Client: The target is conjugal transfer protein TraB from Streptomycetaceae.

Target sequence: MSDLVPATGGGAAARTDGDNRYKSVQQKLKALGHAMDLATNELQTLQRDMETNARRAEGLAVDIANAELDRTFVEMTNQVSVALGGAAIEVKKLHETAQEVSGQAHDTRRTHARLYEGLDDIRSSRKERTPRPGFLVR

Starting minibinder: SREDLAQILRAAYEAAVRAVEAFPEIFTRSPRARSVFRDVVADLSRLARRFGFPGDEEFRRYFDDVLRRAE

Predicted starting complex, target first:
């Protein structure tokens, strides 16, 4: 009873927790970057399709007007074209935001990996052997 | 800006439906008019689904029904 053993050193447990935390952060950053890359591709395609179809609606309205057909139909078709074109502008802004967030996620993941690699090198160096005189000297 | 986008979508859906309801004969006689408006509404539906705006499926079905009746 007199020989209470101190808690085992936290180095091994802390390293295991640090490795799990590192992997968790890396996976979350990878998932964010991937989701933003998918969103970027989807938004770009949608923007292009909306611009194309807004131009098709505009062209239809012009052709109806040139044929001196129904002016109210021309006005309604132009309203649809303008609304679709306006929505395309908003989608373009969201596309640009998605690109920025993706870049930030990739940059953060890279920085996090560099910081962890530096810490892992320090911990591995200290843990590699039982310390001996002269072991750490160049 | 999400709220602005929802208002734009609603206005565009309503304008497309009103055009078909007011001028069914144009859509009966013009495959081009049907194709253009169908593709416009498909784009609006894709956008609404992307952002989770409610009621897009009901607008799409109503538009398809109105357009089909004009054909």
């Amino acid at each position: 009873m007199s020989d209470l053993v101190p808690a085992t050193g936290g180095g091994a447990a802390a390293r295991t927790d640090g490795d799990n935390r590192y992997k968790s952060v890396q996976q979350k950053l990878k998932a964010l970057g991937h989701a933003m890359d998918l969103a970027t591709n989807e938004l770009q395609t949608l923007q292009r399709d909306m611009e194309t179809n807004a131009r098709r609606a505009e062209g239809l309205a012009v052709d109806i007007a040139n044929a001196e057909l129904d002016r109210t139909f021309v006005e309604m078709t132009n309203q649809v074209s303008v609304a679709l074109g306006g929505a395309a502008i908003e989608v373009k802004k969201l596309h640009e935001t998605a690109q920025e967030v993706s870049g930030q996620a990739h940059d953060t993941r890279r920085t996090h990996a560099r910081l962890y690699e530096g810490l892992d090198d320090i911990r591995s160096s200290r843990k590699e052997r039982t310390p001996r005189p002269g072991f750490l000297v160049r | 800006s999400r709220e602005d986008l929802a208002q734009i979508l609603r206005a565009a859906y309503e304008a497309a439906v009103r055009a078909v309801e007011a001028f069914p004969e144009i859509f009966t006689r013009s495959p081009r008019a049907r194709s253009v408006f169908r593709d416009v509404v498909a784009d609006l539906s894709r956008l609404a689904r992307r952002f989770g705006f409610p009621g897009d499926e009901e607008f799409r079905r109503y538009f398809d029904d109105v357009l089909r009746r004009a054909e």

Consultant: All structures and binding effects discussed here are computed, not measured.

Client: What do L5M and R18L do in the binder's first helix?

Consultant: Predicted binding is essentially unchanged, so the starting design remains the reference. Met5 keeps leucine's contact with target Ala87 and also reaches Glu90. Binder position 18 only grazes target Met76 with either side chain.

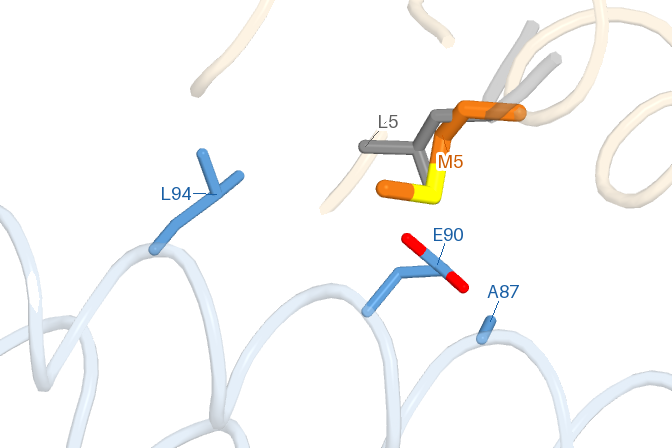
L5M beside target Ala87, Glu90 and Leu94, with the old side chain gray, the new orange and target residues blue. Throughout, dashed lines are the polar contacts of just the one model drawn; the discussion ignores those that don't recur across predictions.

Client: What about I8N and R18I, in the same helix?

Consultant: This mutant is a better predicted binder and becomes the reference. Ile8 rested on target Ala83 and Ala87; Asn8 lies against Gly86 and Ala87, hydrogen-bonding to the glycine's backbone. Ile18 settles onto target Met76, which arginine only brushed. An amide meeting accessible backbone and a hydrophobe meeting methionine could each contribute.

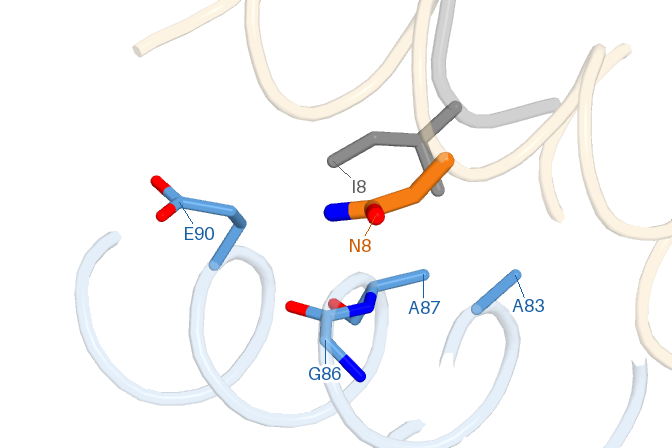
I8N beside target Ala83, Gly86 and Ala87.

Client: And R32W, F37Y and R50N in the third helix?

Consultant: They make little predicted difference, and the reference stays. Trp32 gives up the salt bridge to target Asp63 and leans on Arg56 and Leu60. Tyr37 adds a hydrogen bond to target Thr77, while Asn50 trades the salt bridge with target Glu42 for a hydrogen bond.

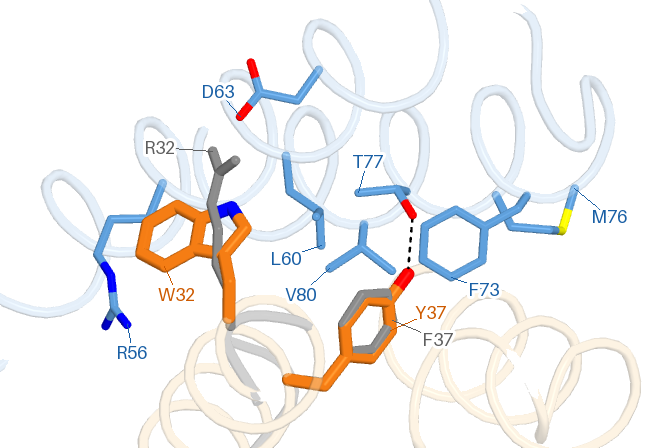
F37Y and R32W near target Arg56, Leu60, Asp63 and Thr77.

Client: How do S35Y and F37L fare in that helix?

Consultant: They are predicted to destabilize the complex severely and are dropped. Ser35 hydrogen-bonded to target Arg56, and Phe37 nestled among target Leu60, Phe73 and Thr77. The mutant cannot be placed reliably, so crowding by tyrosine or loss of the phenylalanine ring are only possible explanations.

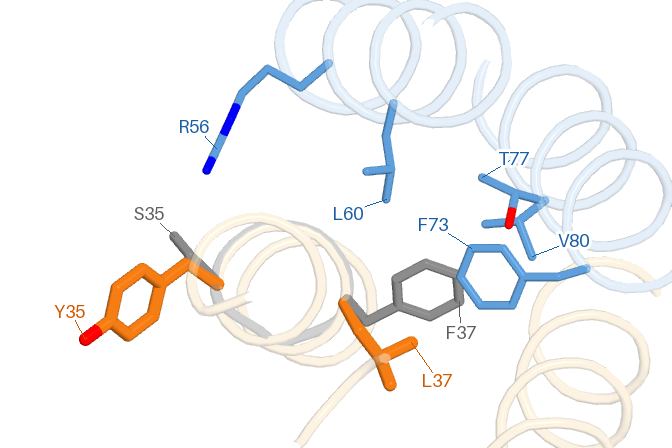
F37L and S35Y near target Arg56, Leu60, Phe73 and Thr77.

Client: What follows from A11G in the first helix, with R46E and L47F in the third?

Consultant: A large predicted loss, so none is kept. Gly11 loses alanine's light touch on target Ala83 and may loosen the helix. Glu46 still meets target Leu46 but forfeits the salt bridge to Asp49. Phe47 presses on target Met50, Ala87, Glu90 and Val91, where leucine made little contact, yet any benefit appears outweighed.

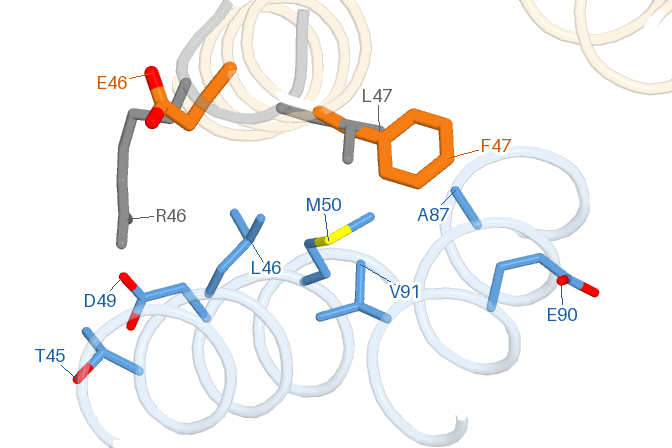
L47F and R46E near target Leu46, Asp49, Met50 and Val91.

Client: And A19L in the first helix with D43M in the third?

Consultant: The mutant is a far poorer predicted binder and is set aside. Ala19 sat against target Phe73, while Asp43 touched target Asp49 and Met50 and hydrogen-bonded to Asn53. No trustworthy bound arrangement emerges; added bulk or the missing polar group may be responsible.

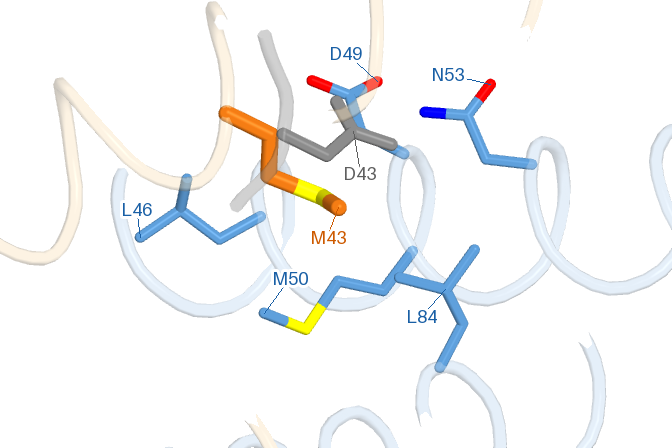
D43M near target Asp49, Met50 and Asn53.

Client: What about I18E, together with third-helix V40L and R46Y?

Consultant: This combination is predicted to bind much more weakly, leaving the reference in place. Glu18 largely lets go of target Met76. Leu40 keeps valine's contacts with target Val80 and Leu84 and extends to Asn53. Tyr46 exchanges the salt bridge to target Asp49 for a hydrogen bond to Glu42. Both mutants lacking Arg46 fare badly, suggesting its bridge matters, though neither isolates it.

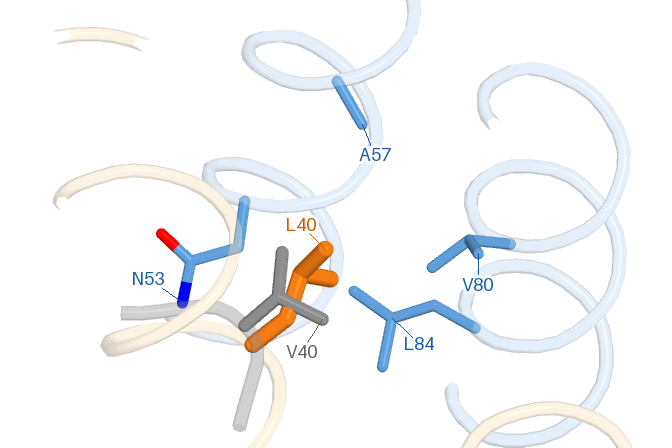
V40L near target Asn53, Val80 and Leu84.

Client: How do R32E and L47A compare?

Consultant: They roughly match the reference in silico and are not adopted. Glu32 puts a negative charge beside target Asp63, formerly arginine's salt-bridge partner, so that bridge seems dispensable. Ala47, like leucine, only skims target Leu46 and Met50.

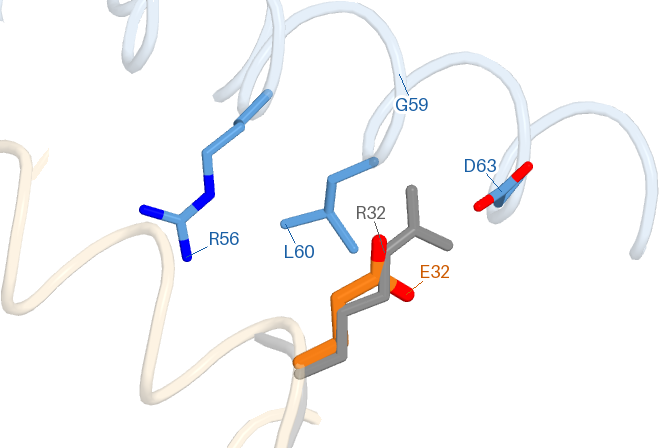
R32E near target Gly59, Leu60 and Asp63.

Client: What of D4L and Y13Q in the first helix, with F23S in the following loop?

Consultant: This mutant is predicted to bind more tightly and becomes the reference. Leu4 keeps contact with target Glu90 without aspartate's like charge. Ser23 retains phenylalanine's contacts with target Asp70 and Phe73, while target Thr72 now meets binder Ala22. Neither Tyr13 nor Gln13 steadily engages the target. Binder Glu25 also no longer sits near target Asp70, so reduced repulsion is plausible, but no single replacement can take the credit.

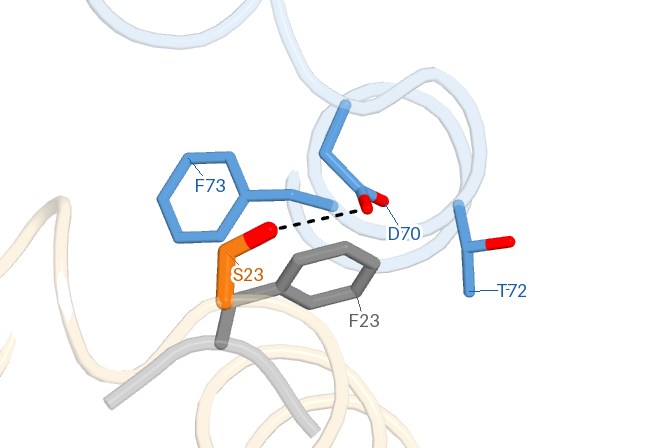
F23S beside target Asp70, Thr72 and Phe73.

Client: And first-helix A16M, with F37Y and C-terminal E71Q?

Consultant: Predicted binding holds level, so the reference stands. Met16 rests on target Val80, which alanine scarcely reached. Tyr37 hydrogen-bonds to target Thr77 but leaves Leu60, and binder Ala15 loses target Gln79 and Val80, perhaps offsetting the additions. Binder position 71 has no lasting contact either way.

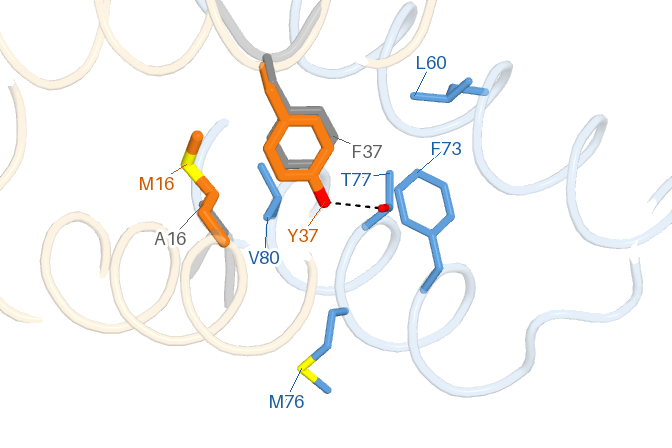
F37Y and A16M near target Phe73, Thr77 and Val80.

Client: Suppose A16M comes with R10E, in the same helix?

Consultant: There is no appreciable predicted gain or loss, and neither is retained. Met16 again reaches target Val80 as binder Ala15 loses it. The charge reversal at binder position 10 lies outside the steady interface.

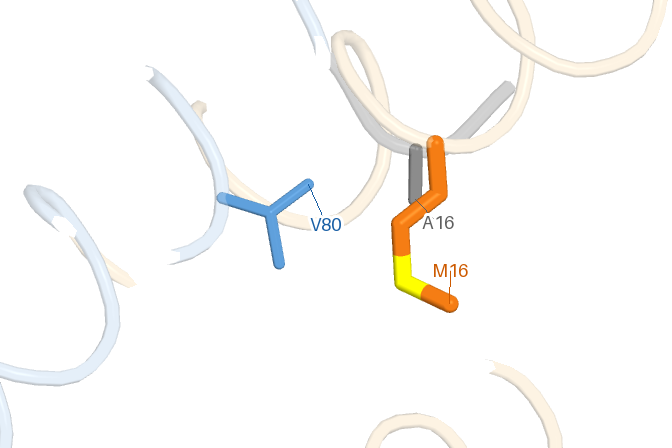
A16M beside target Val80.

Client: What happens with F37Y and R50I?

Consultant: The computed result is about even, and the reference is unchanged. Tyr37 keeps phenylalanine's contacts and hydrogen-bonds to target Thr77. Ile50 touches target Glu42 without a salt bridge, but binder Arg49 forms one instead, possibly compensating.

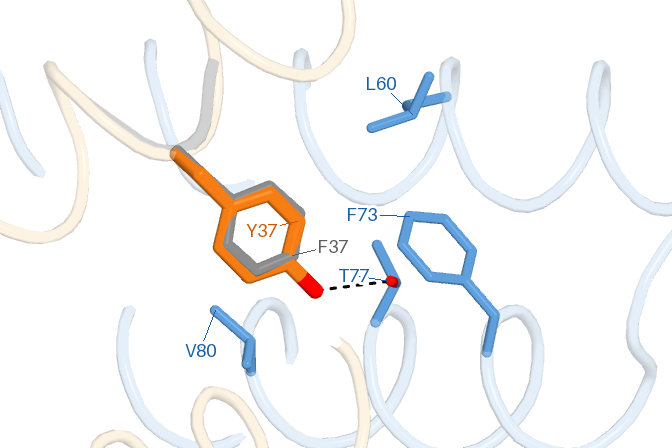
F37Y among target Leu60, Phe73 and Thr77.

Client: And F37Y with Q7P in the first helix?

Consultant: This is a comparable predicted binder, not carried forward. Tyr37 again adds its hydrogen bond to target Thr77. Binder position 7 makes no consistent contact before or after; proline often disrupts helices, but may be tolerated this near the helix's start.

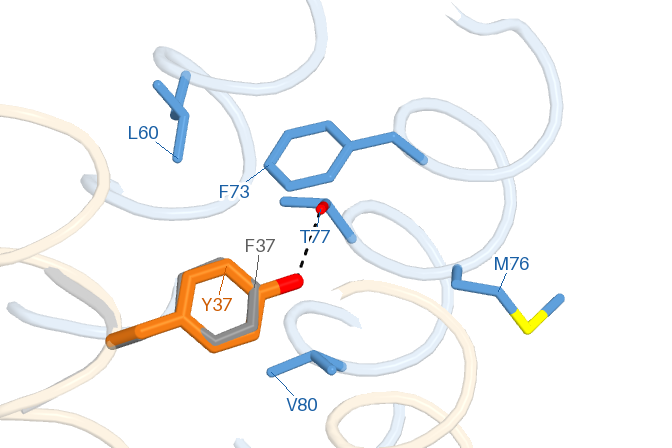
F37Y near target Leu60, Phe73, Met76 and Thr77.

Client: How about A16M and R32E, with G55P in a binder loop?

Consultant: Modelled stability hardly shifts, so the reference holds. Met16 takes over target Val80 from binder Ala15, and Glu32 loses arginine's bonds to target Gly59 and Asp63 while staying on Leu60. Pro55, like glycine, has no regular target partner.

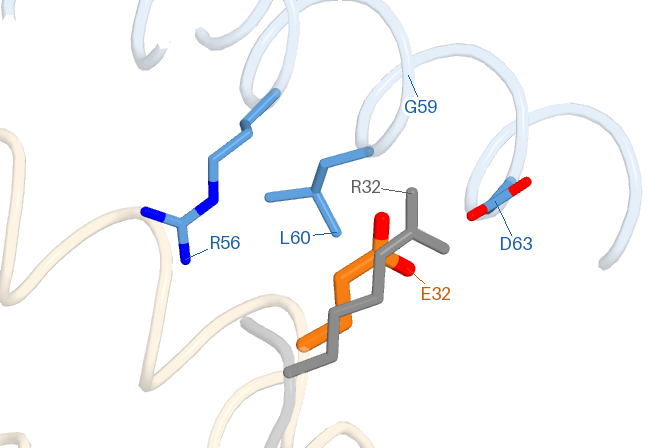
R32E beside target Arg56, Gly59, Leu60 and Asp63.

Client: What if R32E and L47A are joined by fourth-helix F63L?

Consultant: The mutant performs much like the reference in silico and does not replace it. Glu32 faces the like charge of target Asp63 and this time also loses Leu60. Ala47 remains marginal, and binder position 63 stays out of steady contact. The contacts do not clearly explain why so little changes.

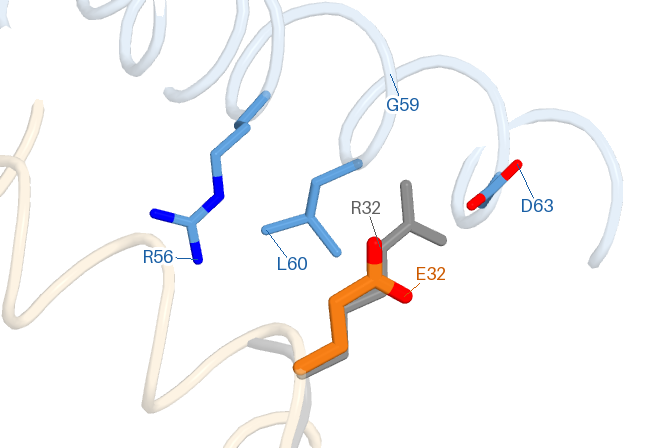
R32E near target Leu60 and Asp63.

Client: And A16M with F37Y alone?

Consultant: Expected binding is about the same, so neither is adopted. Met16 gains target Val80 and Tyr37 bonds to target Thr77, but Tyr37 leaves target Leu60 and binder Ala19 leaves target Phe73. Contacts seem merely redistributed.

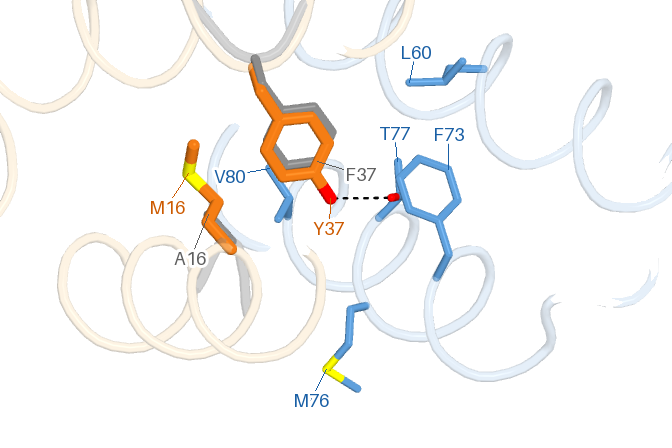
F37Y and A16M near target Leu60, Phe73, Thr77 and Val80.

Client: What do D43N and R50H do in the third helix?

Consultant: They are predicted to be roughly neutral, and the reference remains. Asn43 removes the like charge near target Asp49, keeps the hydrogen bond to Asn53 and adds another to the Met50 backbone. His50 hydrogen-bonds to target Glu42 in place of the salt bridge and touches Leu43. The effects may be small or may cancel.

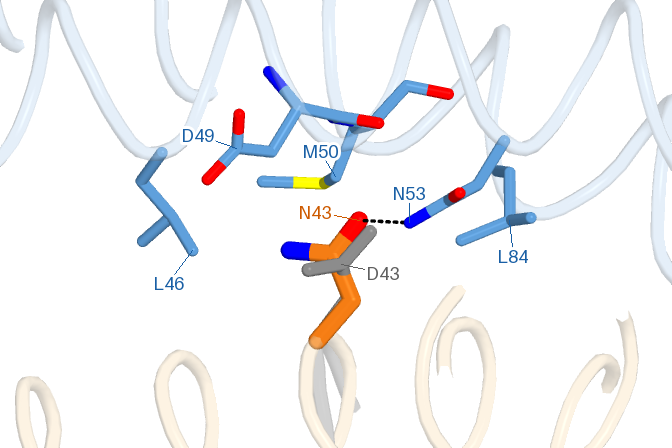
D43N near target Asp49, Met50 and Asn53.

Client: Which design comes out best overall?

Consultant: The one carrying D4L, I8N, Y13Q, R18I and F23S. It is a far better predicted binder than the start, with a confidently modelled interface.

Its sequence: SRELLAQNLRAAQEAAVIAVEASPEIFTRSPRARSVFRDVVADLSRLARRFGFPGDEEFRRYFDDVLRRAE

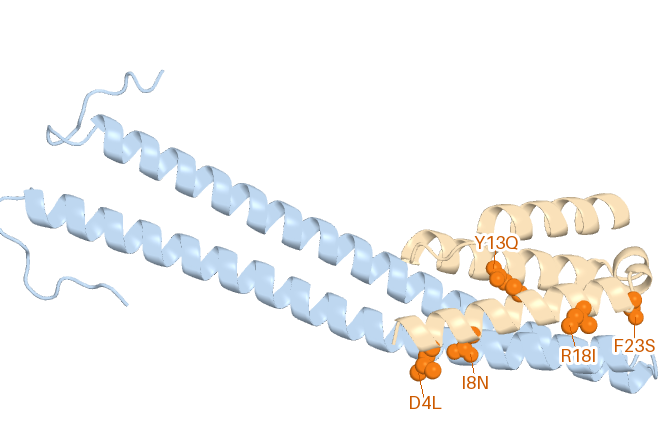
The final complex, with the target pale blue, the binder pale orange and side chains differing from the start as orange spheres.

Client: What does this target want from a binder?

Consultant: Along the first helix and its loop, the predictions favor uncharged side chains: Leu4 against target Glu90, Ile18 on target Met76, Ser23 by target Asp70 and Phe73, and Asn8 over target Gly86 and Ala87, although its hydrogen bond is absent from the final model. These arrive in groups, so their individual value is uncertain.

On the third helix, they favor an aromatic ring at 37, phenylalanine or tyrosine, against target Phe73 and Thr77, with compact Val36 and Val40 on target Leu60 and Val80. Around these sit Ser35 and Asp39 at target Arg56, aspartate or asparagine at 43 for target Asn53, and Arg46 opposite target Asp49. Binder positions 32 and 50 are permissive, and extra contacts from Met16 or Tyr37 bring no evident predicted gain.

The combinations to avoid include those that remove the binder's ring at 37, polar group at 43 or positive charge at 46 while adding bulk at 19, 35, 40 or 47. Each such mutant shows a large predicted loss, though no single replacement can be blamed.